A binder for this site on ClpS, the ATP-dependent Clp protease adapter protein from Bacteroidales, faced a problem of mixed chemistry. Acidic side chains lay beside phenylalanines and methionines, and loops offered backbone groups for hydrogen bonding, so a partner had to cover greasy surface without leaving polar groups stranded. None of the binders described here was made or assayed; their structures and binding effects are all predictions.

Target sequence: MPQYKEQEGTGSKTRVKDEEPDMYDVVMLNDDFTTMDFVVEVLRTVFFHNQPAAERIMLAIHKKGQSVVGTYTLDIAESKQHKAMQMAQAEGFPLRVKVQPHKG

Starting minibinder, 71 residues: SMSREEAERLMERLLRELERRYPEYFEDPKFLKYLPYFLRVAERKARRTGDVEAVEELVDRMVARFLSPKI

Structure prediction before any mutation:
Amino acid sequence: MPQYKEQEGTGSKTRVKDEEPDMYDVVMLNDDFTTMDFVVEVLRTVFFHNQPAAERIMLAIHKKGQSVVGTYTLDIAESKQHKAMQMAQAEGFPLRVKVQPHKG
Amino acid sequence: SMSREEAERLMERLLRELERRYPEYFEDPKFLKYLPYFLRVAERKARRTGDVEAVEELVDRMVARFLSPKI
């Protein structure tokens, strides 16, 4: 269902206000052990960035210590956080991934 | 699964084998920074799974990735 608001005069409109759910940032942190290539793989396969975008985000994590990798509703953000950390654990990487409220 | 003592013996063997195969790495401060991490990850897998071959393969991959750029 499209999320529309329509404002037309007082009292004469029927408006379905679709409430925007609270949004959450998924934040990925750097560390000294996880490889850059692995981070790009996670960004592409869990967060669905294309190769150039994944490389830019990976470099931002490397240079700034962390970066937002996607913004989602809470349930989706937590699901992607869990998947990313499961992939890291399978390869022995200490990659940390956080979920925090999005502030616009 | 593997007992704590069994996993410790496996780690000692893997450490000896790594030093034999990569003696220059044991002079490299970057490798020495990562080595305790590699052994801790390997020990946890050994204790959880008891699968010696899988642990050896994981250690080999971690060592092969030693020179890869890190996040």

In the starting model, the binder's third helix laid Tyr34 and Tyr37 against the target's Phe33, while its fourth helix paired Arg61 and Arg65 with the target's Glu91. The binder's tail, Ser68 to Ile71, ran along the target from Asp32 to Met36 and ended among hydrophobic side chains. Each candidate was built by making swaps in the running best and was then compared with it.

The first candidate combined Y37R and I71L, and it ranked worse. Binder Tyr37 had rested on the target's Phe33 and Pro94 and hydrogen-bonded to the backbone of Gly92. Ile71 had nestled against target residues including Val39, Met58 and Ile61. Arginine lacks an aromatic ring and leucine branches differently from isoleucine, so either could have spoiled a fit, but the candidate had no reliable pose to inspect.

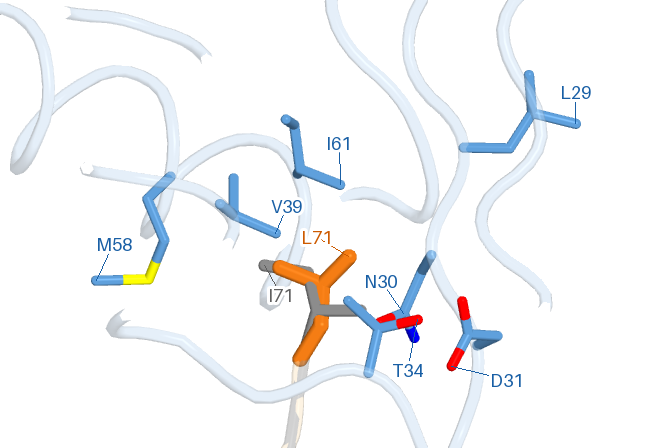
The I71L swap among target residues including Val39, Met58 and Ile61, with the old side chain gray, the new one orange and the target blue. In every panel, a dashed line is a polar contact in that particular model; the text goes by what most predictions agree on, which may be fewer bonds.

Y34F, R61G and S68R together also ranked worse, and their placement was uncertain. The swaps removed the Tyr34 hydroxyl, the likely donor to the target's Asp32 backbone, and the Arg61 charge that had paired with Glu91. They also put a long side chain where Ser68 had touched the target's Thr35. Any of these might have been costly.

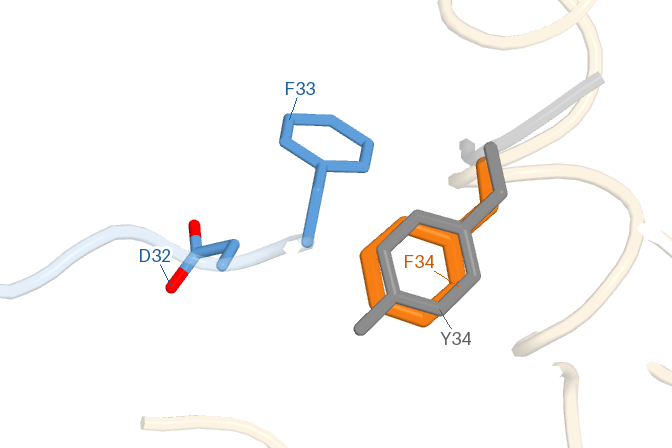
The Y34F swap beside the target's Asp32 and Phe33.

With F38Y and K45R, both in the third helix, the design was expected to be a far stronger binder and became the running best. Lys45 had made no steady contact, whereas Arg45 hydrogen-bonded to the backbone of the target's Gln89, plausibly helped by its longer reach and broad guanidinium group. Position 38 had no steady contact before or after, and binder Arg65 lost a hydrogen bond to the Glu91 backbone. The new arginine bond was the visible gain, though the swaps were not tried separately.

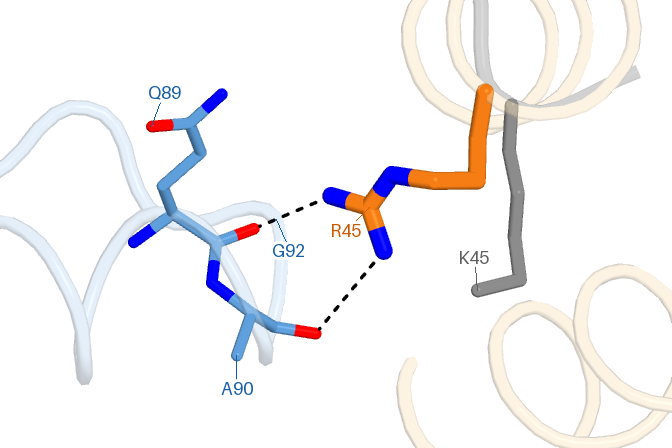
The K45R swap near the target's Gln89, Ala90 and Gly92.

The next candidate, V41N with K70I, ranked far worse. Binder Val41 had only grazed the target's Gly92, but Lys70 had lain against Asp32, Phe33 and Thr35. A lysine offers a flexible hydrocarbon stem and a positive tip, which seem suited to that partly acidic, partly aromatic stretch; isoleucine is short, branched and neutral. No trustworthy pose emerged to confirm this reading.

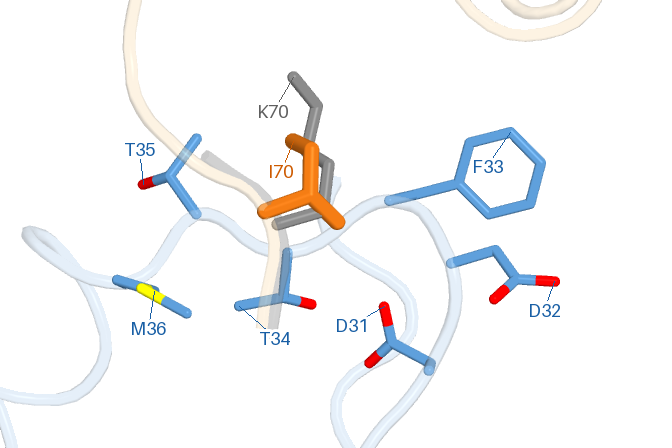
The K70I swap alongside target residues Asp31 to Met36.

L15A and Y34H gave a candidate that ranked better, and both swaps were carried forward. Binder position 15, in the first helix, had no lasting target contact with either residue. His34 did what the tyrosine had done, touching the target's Phe33 and hydrogen-bonding to the Asp32 backbone. A smaller polar ring could evidently fill the role, but the contacts did not explain the improvement.

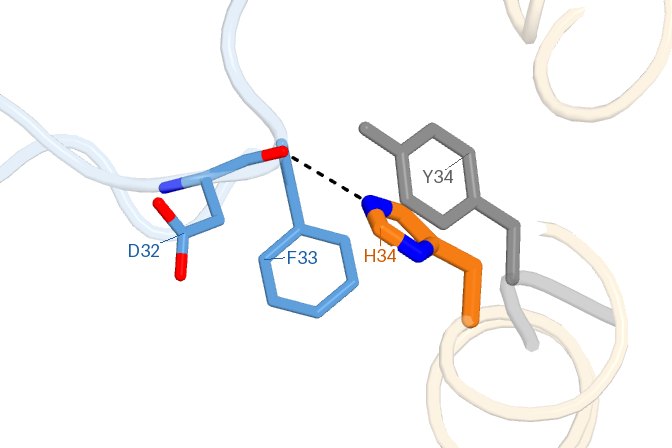
The Y34H swap next to the target's Asp32 and Phe33.

A far weaker binder was expected from R61Y with S68R. Binder Tyr61 hardly reached the target's Glu91, so that salt bridge was gone. Arg68 gained a hydrogen bond to the target's Thr35, and Arg48 one to the Ala90 backbone, but His34 and Arg45 lost their bonds to the target backbone and binder Leu58 came away from Glu91. The new bonds apparently could not repay losses spread across both helices.

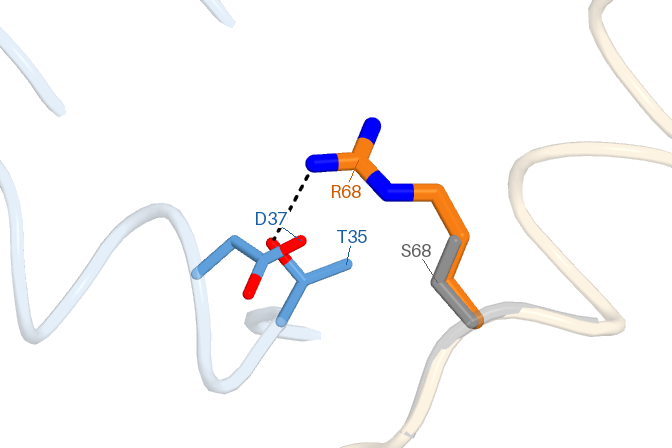
The S68R swap near the target's Thr35 and Asp37.

Pairing R65K with K70Y ranked far worse and left the binding mode unresolved. Binder Arg65 had both paired with the target's Glu91 and leaned on Phe93, and lysine kept the charge without the flat guanidinium group. Lys70, whose backbone by now also hydrogen-bonded to the target's His62, gave way to a bulky neutral ring that may have crowded the tail.

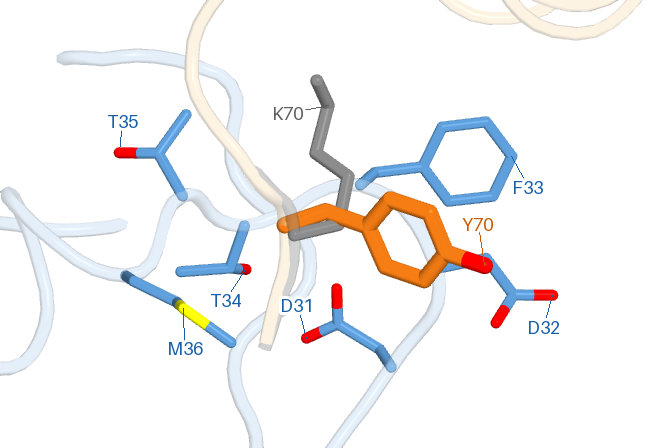
The K70Y swap beside the target's Asp31 to Met36 stretch.

The candidate carrying L14I, A42G and S68E was expected to be a stronger binder, and it took over as the running best. Binder positions 14 and 42 made no steady target contact in either form. Glu68 still touched the target's Thr35 but brought a negative charge close to Asp37, normally a drawback. Elsewhere, binder Met62 settled onto the target's Gly92 and His34 lost its bond to Asp32. A small adjustment in how the helices sat may have helped, but no single swap could be credited.

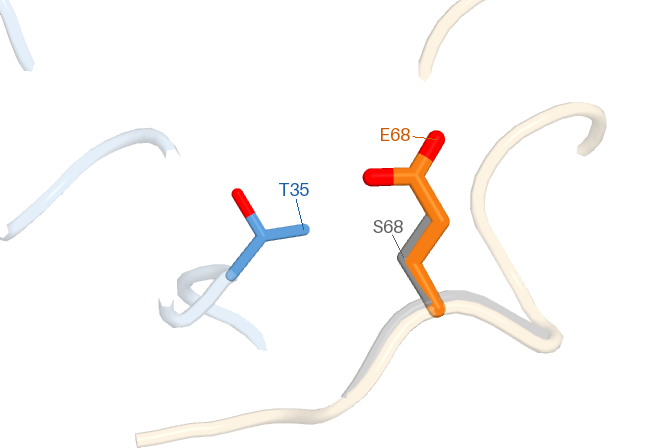
The S68E swap next to the target's Thr35.

Y37P plus K70R ranked far worse, with no dependable model of the complex. Proline removed the binder ring that had covered the target's Phe33 and Pro94, and it tends to disrupt helices because it lacks a backbone NH. Arginine preserved the charge at position 70, but such a drastic companion swap obscured its own effect.

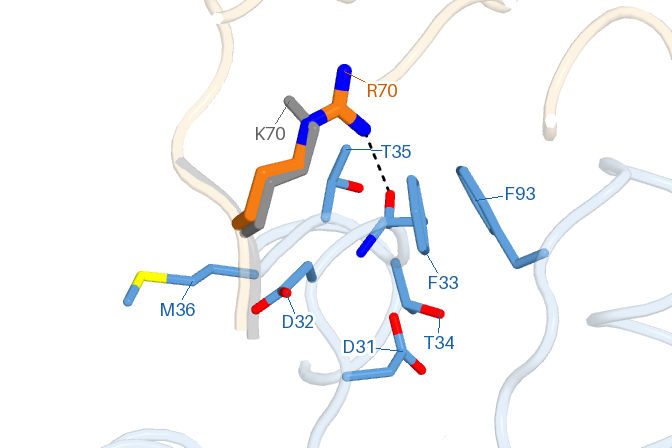
The K70R swap with the target's Asp31 to Met36 and Phe93.

Introducing R45P and R65Y was expected to yield a far weaker binder. Binder Pro45 lost the bond to the target's Gln89. Tyr65 left Glu91 and Phe93 to touch Thr35 and hydrogen-bond to the Phe33 backbone. Although binder Lys33 gained a salt bridge with the target's Asp32, Tyr37 slipped off Pro94, Leu58 off Glu91, and Tyr38 off Phe33, which it touched in the running best. The binder seemed to have loosened its hold on the region from Gln89 to Pro94.

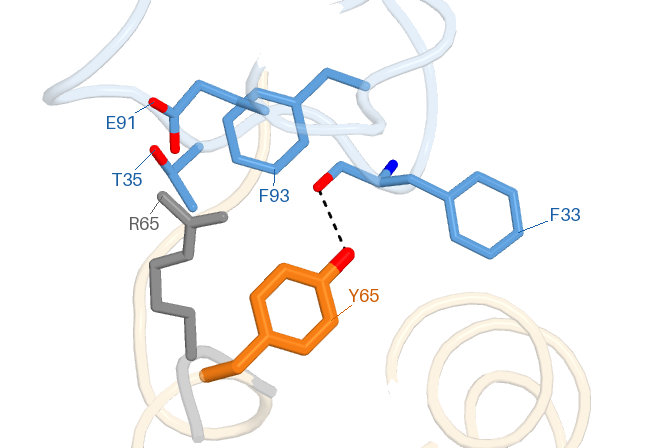
The R65Y swap among the target's Phe33, Thr35, Glu91 and Phe93.

Y37V, R45A and R61K likewise ranked far worse. Binder Lys61 kept the salt bridge with the target's Glu91, but Val37 reached only Phe33, giving up Pro94 and the Gly92 hydrogen bond, and Ala45 lost hold of Gln89. His34 regained its bond to the target's Asp32, and binder Val41 met Gly92. The shortened side chains at 37 and 45 were the likelier causes, since both forfeited bonds to the target backbone.

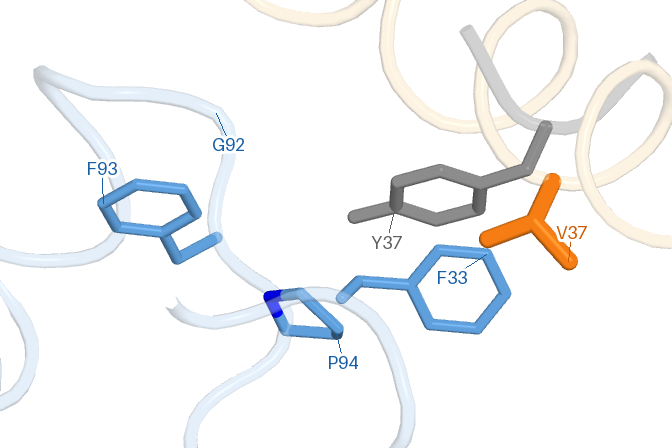
The Y37V swap facing the target's Phe33, Gly92, Phe93 and Pro94.

For Y38P with K70L, the expectation was a far weaker binder, and its position on the target could not be settled. Proline replaced a binder ring that had touched the target's Phe33 and probably strained the third helix. Leucine kept hydrocarbon at position 70 but removed the positive charge near the target's Asp32.

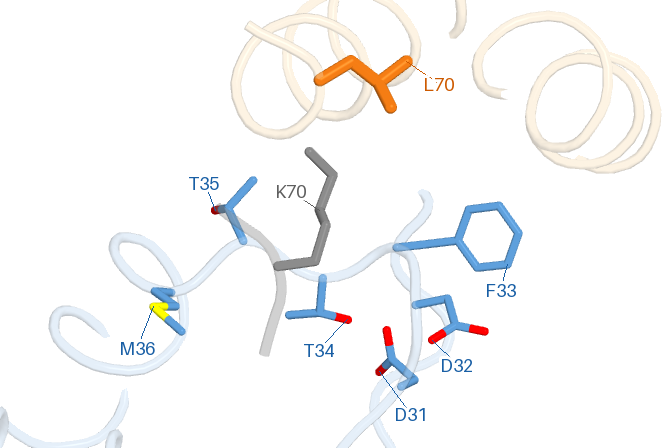
The K70L swap, with the variant laid onto the earlier design's pose, beside target residues Asp31 to Met36.

The combination of Y38F, E68Q and K70Q ranked far worse. These swaps were mild in shape: one removed a hydroxyl from the ring touching the target's Phe33, and the others neutralized the tail's charges near Asp37 and Asp32. Even so, no convincing pose remained. A long polar side chain may not have been enough to replace Lys70, though the other swaps could have shared the blame.

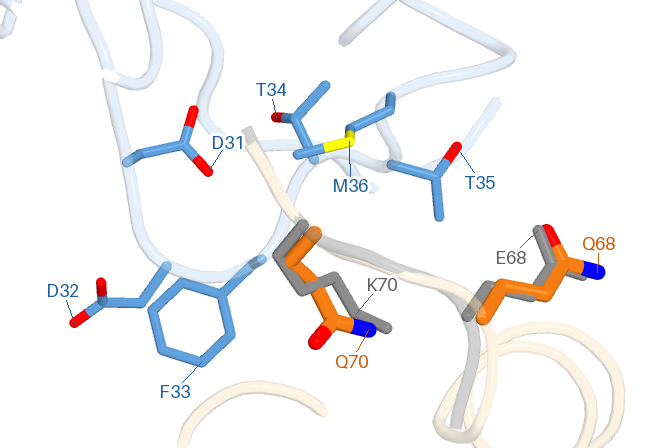
The K70Q and E68Q swaps along target residues Asp31 to Met36.

Y37K, R65M and P69Y produced a candidate expected to be a far weaker binder, and it adopted a different pose. Binder Lys37 touched the target's Phe33 and bonded to the Asp32 backbone, leaving Gly92 and Pro94. Met65 abandoned Glu91 and Phe93 for the target's Met36, Asp37, Val40 and Met58. Tyr69 touched Met36, Met58 and Leu59 and hydrogen-bonded to Glu55, but lacked the backbone-to-backbone bond that Pro69 had made with Met36. The fresh hydrophobic contacts apparently did not make up for the original polar anchors.

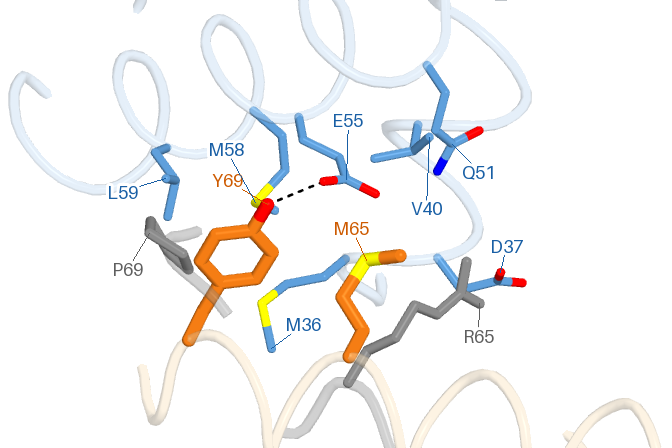
The R65M and P69Y swaps, with the old binder laid onto the new pose, near target residues including Met36, Val40, Glu55 and Met58.

Changing neighboring binder residues with Y37D and Y38F ranked far worse and gave no credible pose. Aspartate put a short, charged group where a ring had covered the target's Phe33 and Pro94, and it would ordinarily be unable to donate a hydrogen bond to Gly92. That mismatch seemed a likelier cause than the lost Tyr38 hydroxyl.

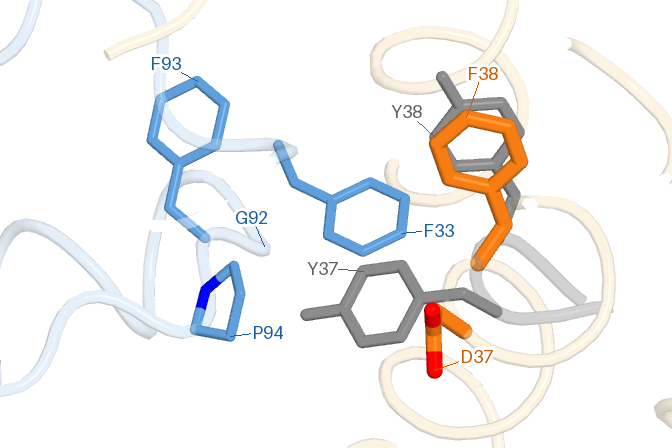
The Y37D and Y38F swaps near the target's Phe33, Gly92, Phe93 and Pro94.

R65G with E68N ranked worse. Binder Gly65 had no side chain to reach the target's Glu91 or Phe93, while Asn68 stayed on Thr35 and removed the like-charge pairing with Asp37. Any relief from that repulsion appeared too small to offset the missing arginine.

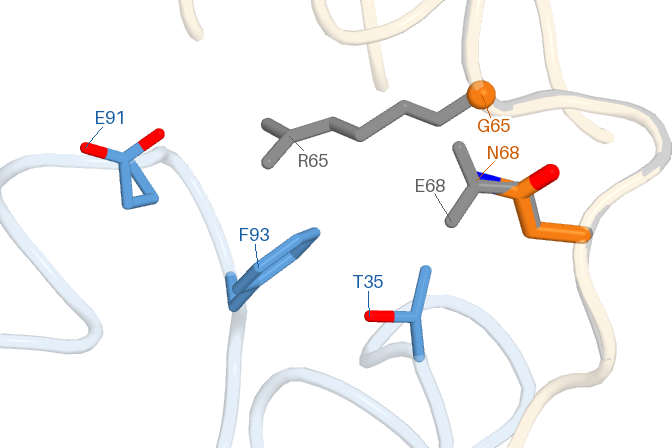
The R65G and E68N swaps with the target's Thr35, Glu91 and Phe93.

A candidate bearing R61Y, R65Q and K70H was expected to be a far weaker binder. It lost both arginines that had paired with the target's Glu91, along with the lysine near Asp32. Stripping positive charge from an acidic site was a plausible cause, although the modelled placement was too doubtful to show new contacts.

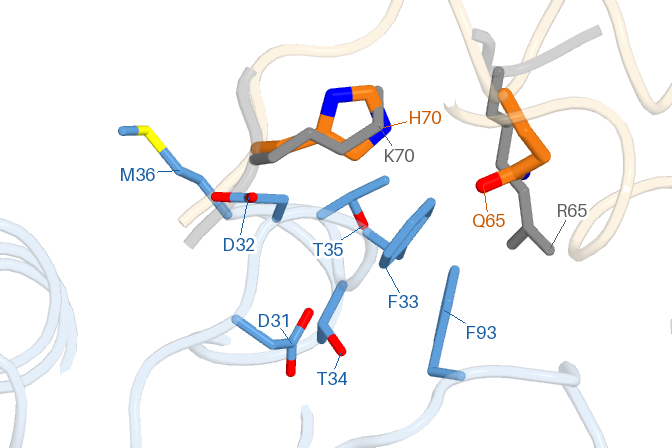
The K70H and R65Q swaps beside the target's Asp31 to Met36 and Phe93.

Y37H with L58G ranked far worse. Binder His37 preserved the tyrosine's contacts with the target's Phe33, Pro94 and Gly92, and His34 and Arg45 even gained bonds to the backbones of Asp32 and Ala90. The only evident loss was the contact of binder Leu58 with the target's Glu91. Glycine may have destabilized the fourth helix, or the smaller ring may have fitted less snugly; the contacts alone did not account for so large a drop.

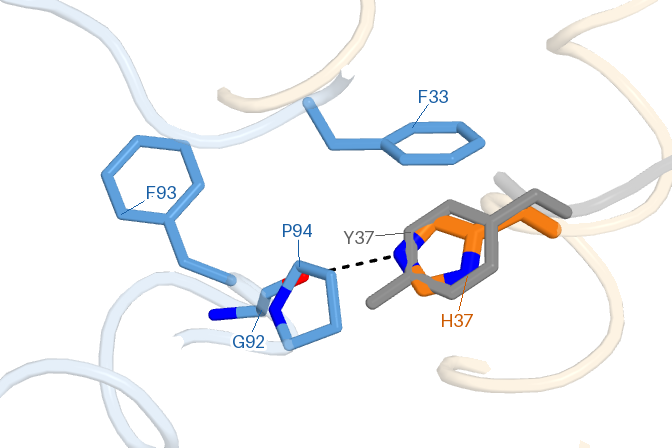
The Y37H swap against the target's Phe33, Gly92, Phe93 and Pro94.

The best design overall was the one completed by L14I, A42G and S68E, which also inherited F38Y, K45R, L15A and Y34H. It ranked far better than the start, and its interface was predicted with confidence.

Final sequence: SMSREEAERLMERIARELERRYPEYFEDPKFLKHLPYYLRVGERRARRTGDVEAVEELVDRMVARFLEPKI

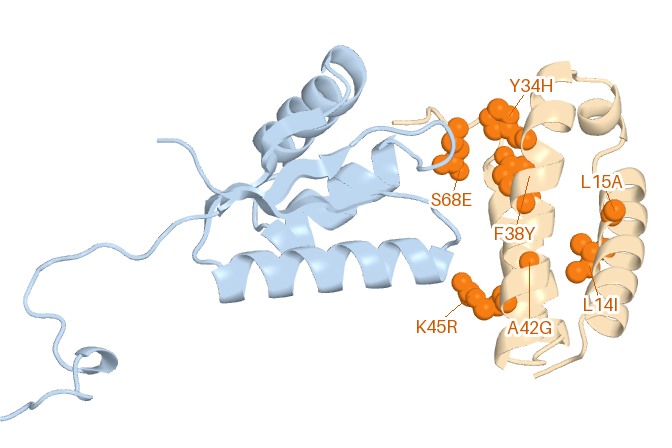
The whole final complex, with the target pale blue, the binder pale orange and the side chains that differ from the start as orange spheres.

The predictions favored a binder that gathered rings around the target's Phe33: His34, Tyr38 and especially Tyr37, which also reached Pro94 and the Gly92 backbone. On the target's helix from Gln89 to Glu91, they favored long, positively charged side chains, with Arg45 bonding to the backbone and Arg61 and Arg65 pairing with Glu91, supported by binder Leu58 and Met62. In the tail, the preferred arrangement had Pro69 backbone-bonded to the target's Met36, Lys70 lying across Asp32, Phe33 and Thr35, and hydrophobic Ile71 seated against Val39, Met58 and Ile61. Binder position 68 tolerated serine or glutamate.

Every candidate that replaced binder Tyr37, Arg61, Arg65 or Lys70 ranked worse, and those replacing Lys70 never had a reliable pose, although each carried other swaps too. The predictions therefore favored keeping these residues, avoiding proline in the third helix, and not trading established salt bridges and backbone hydrogen bonds for new contacts elsewhere.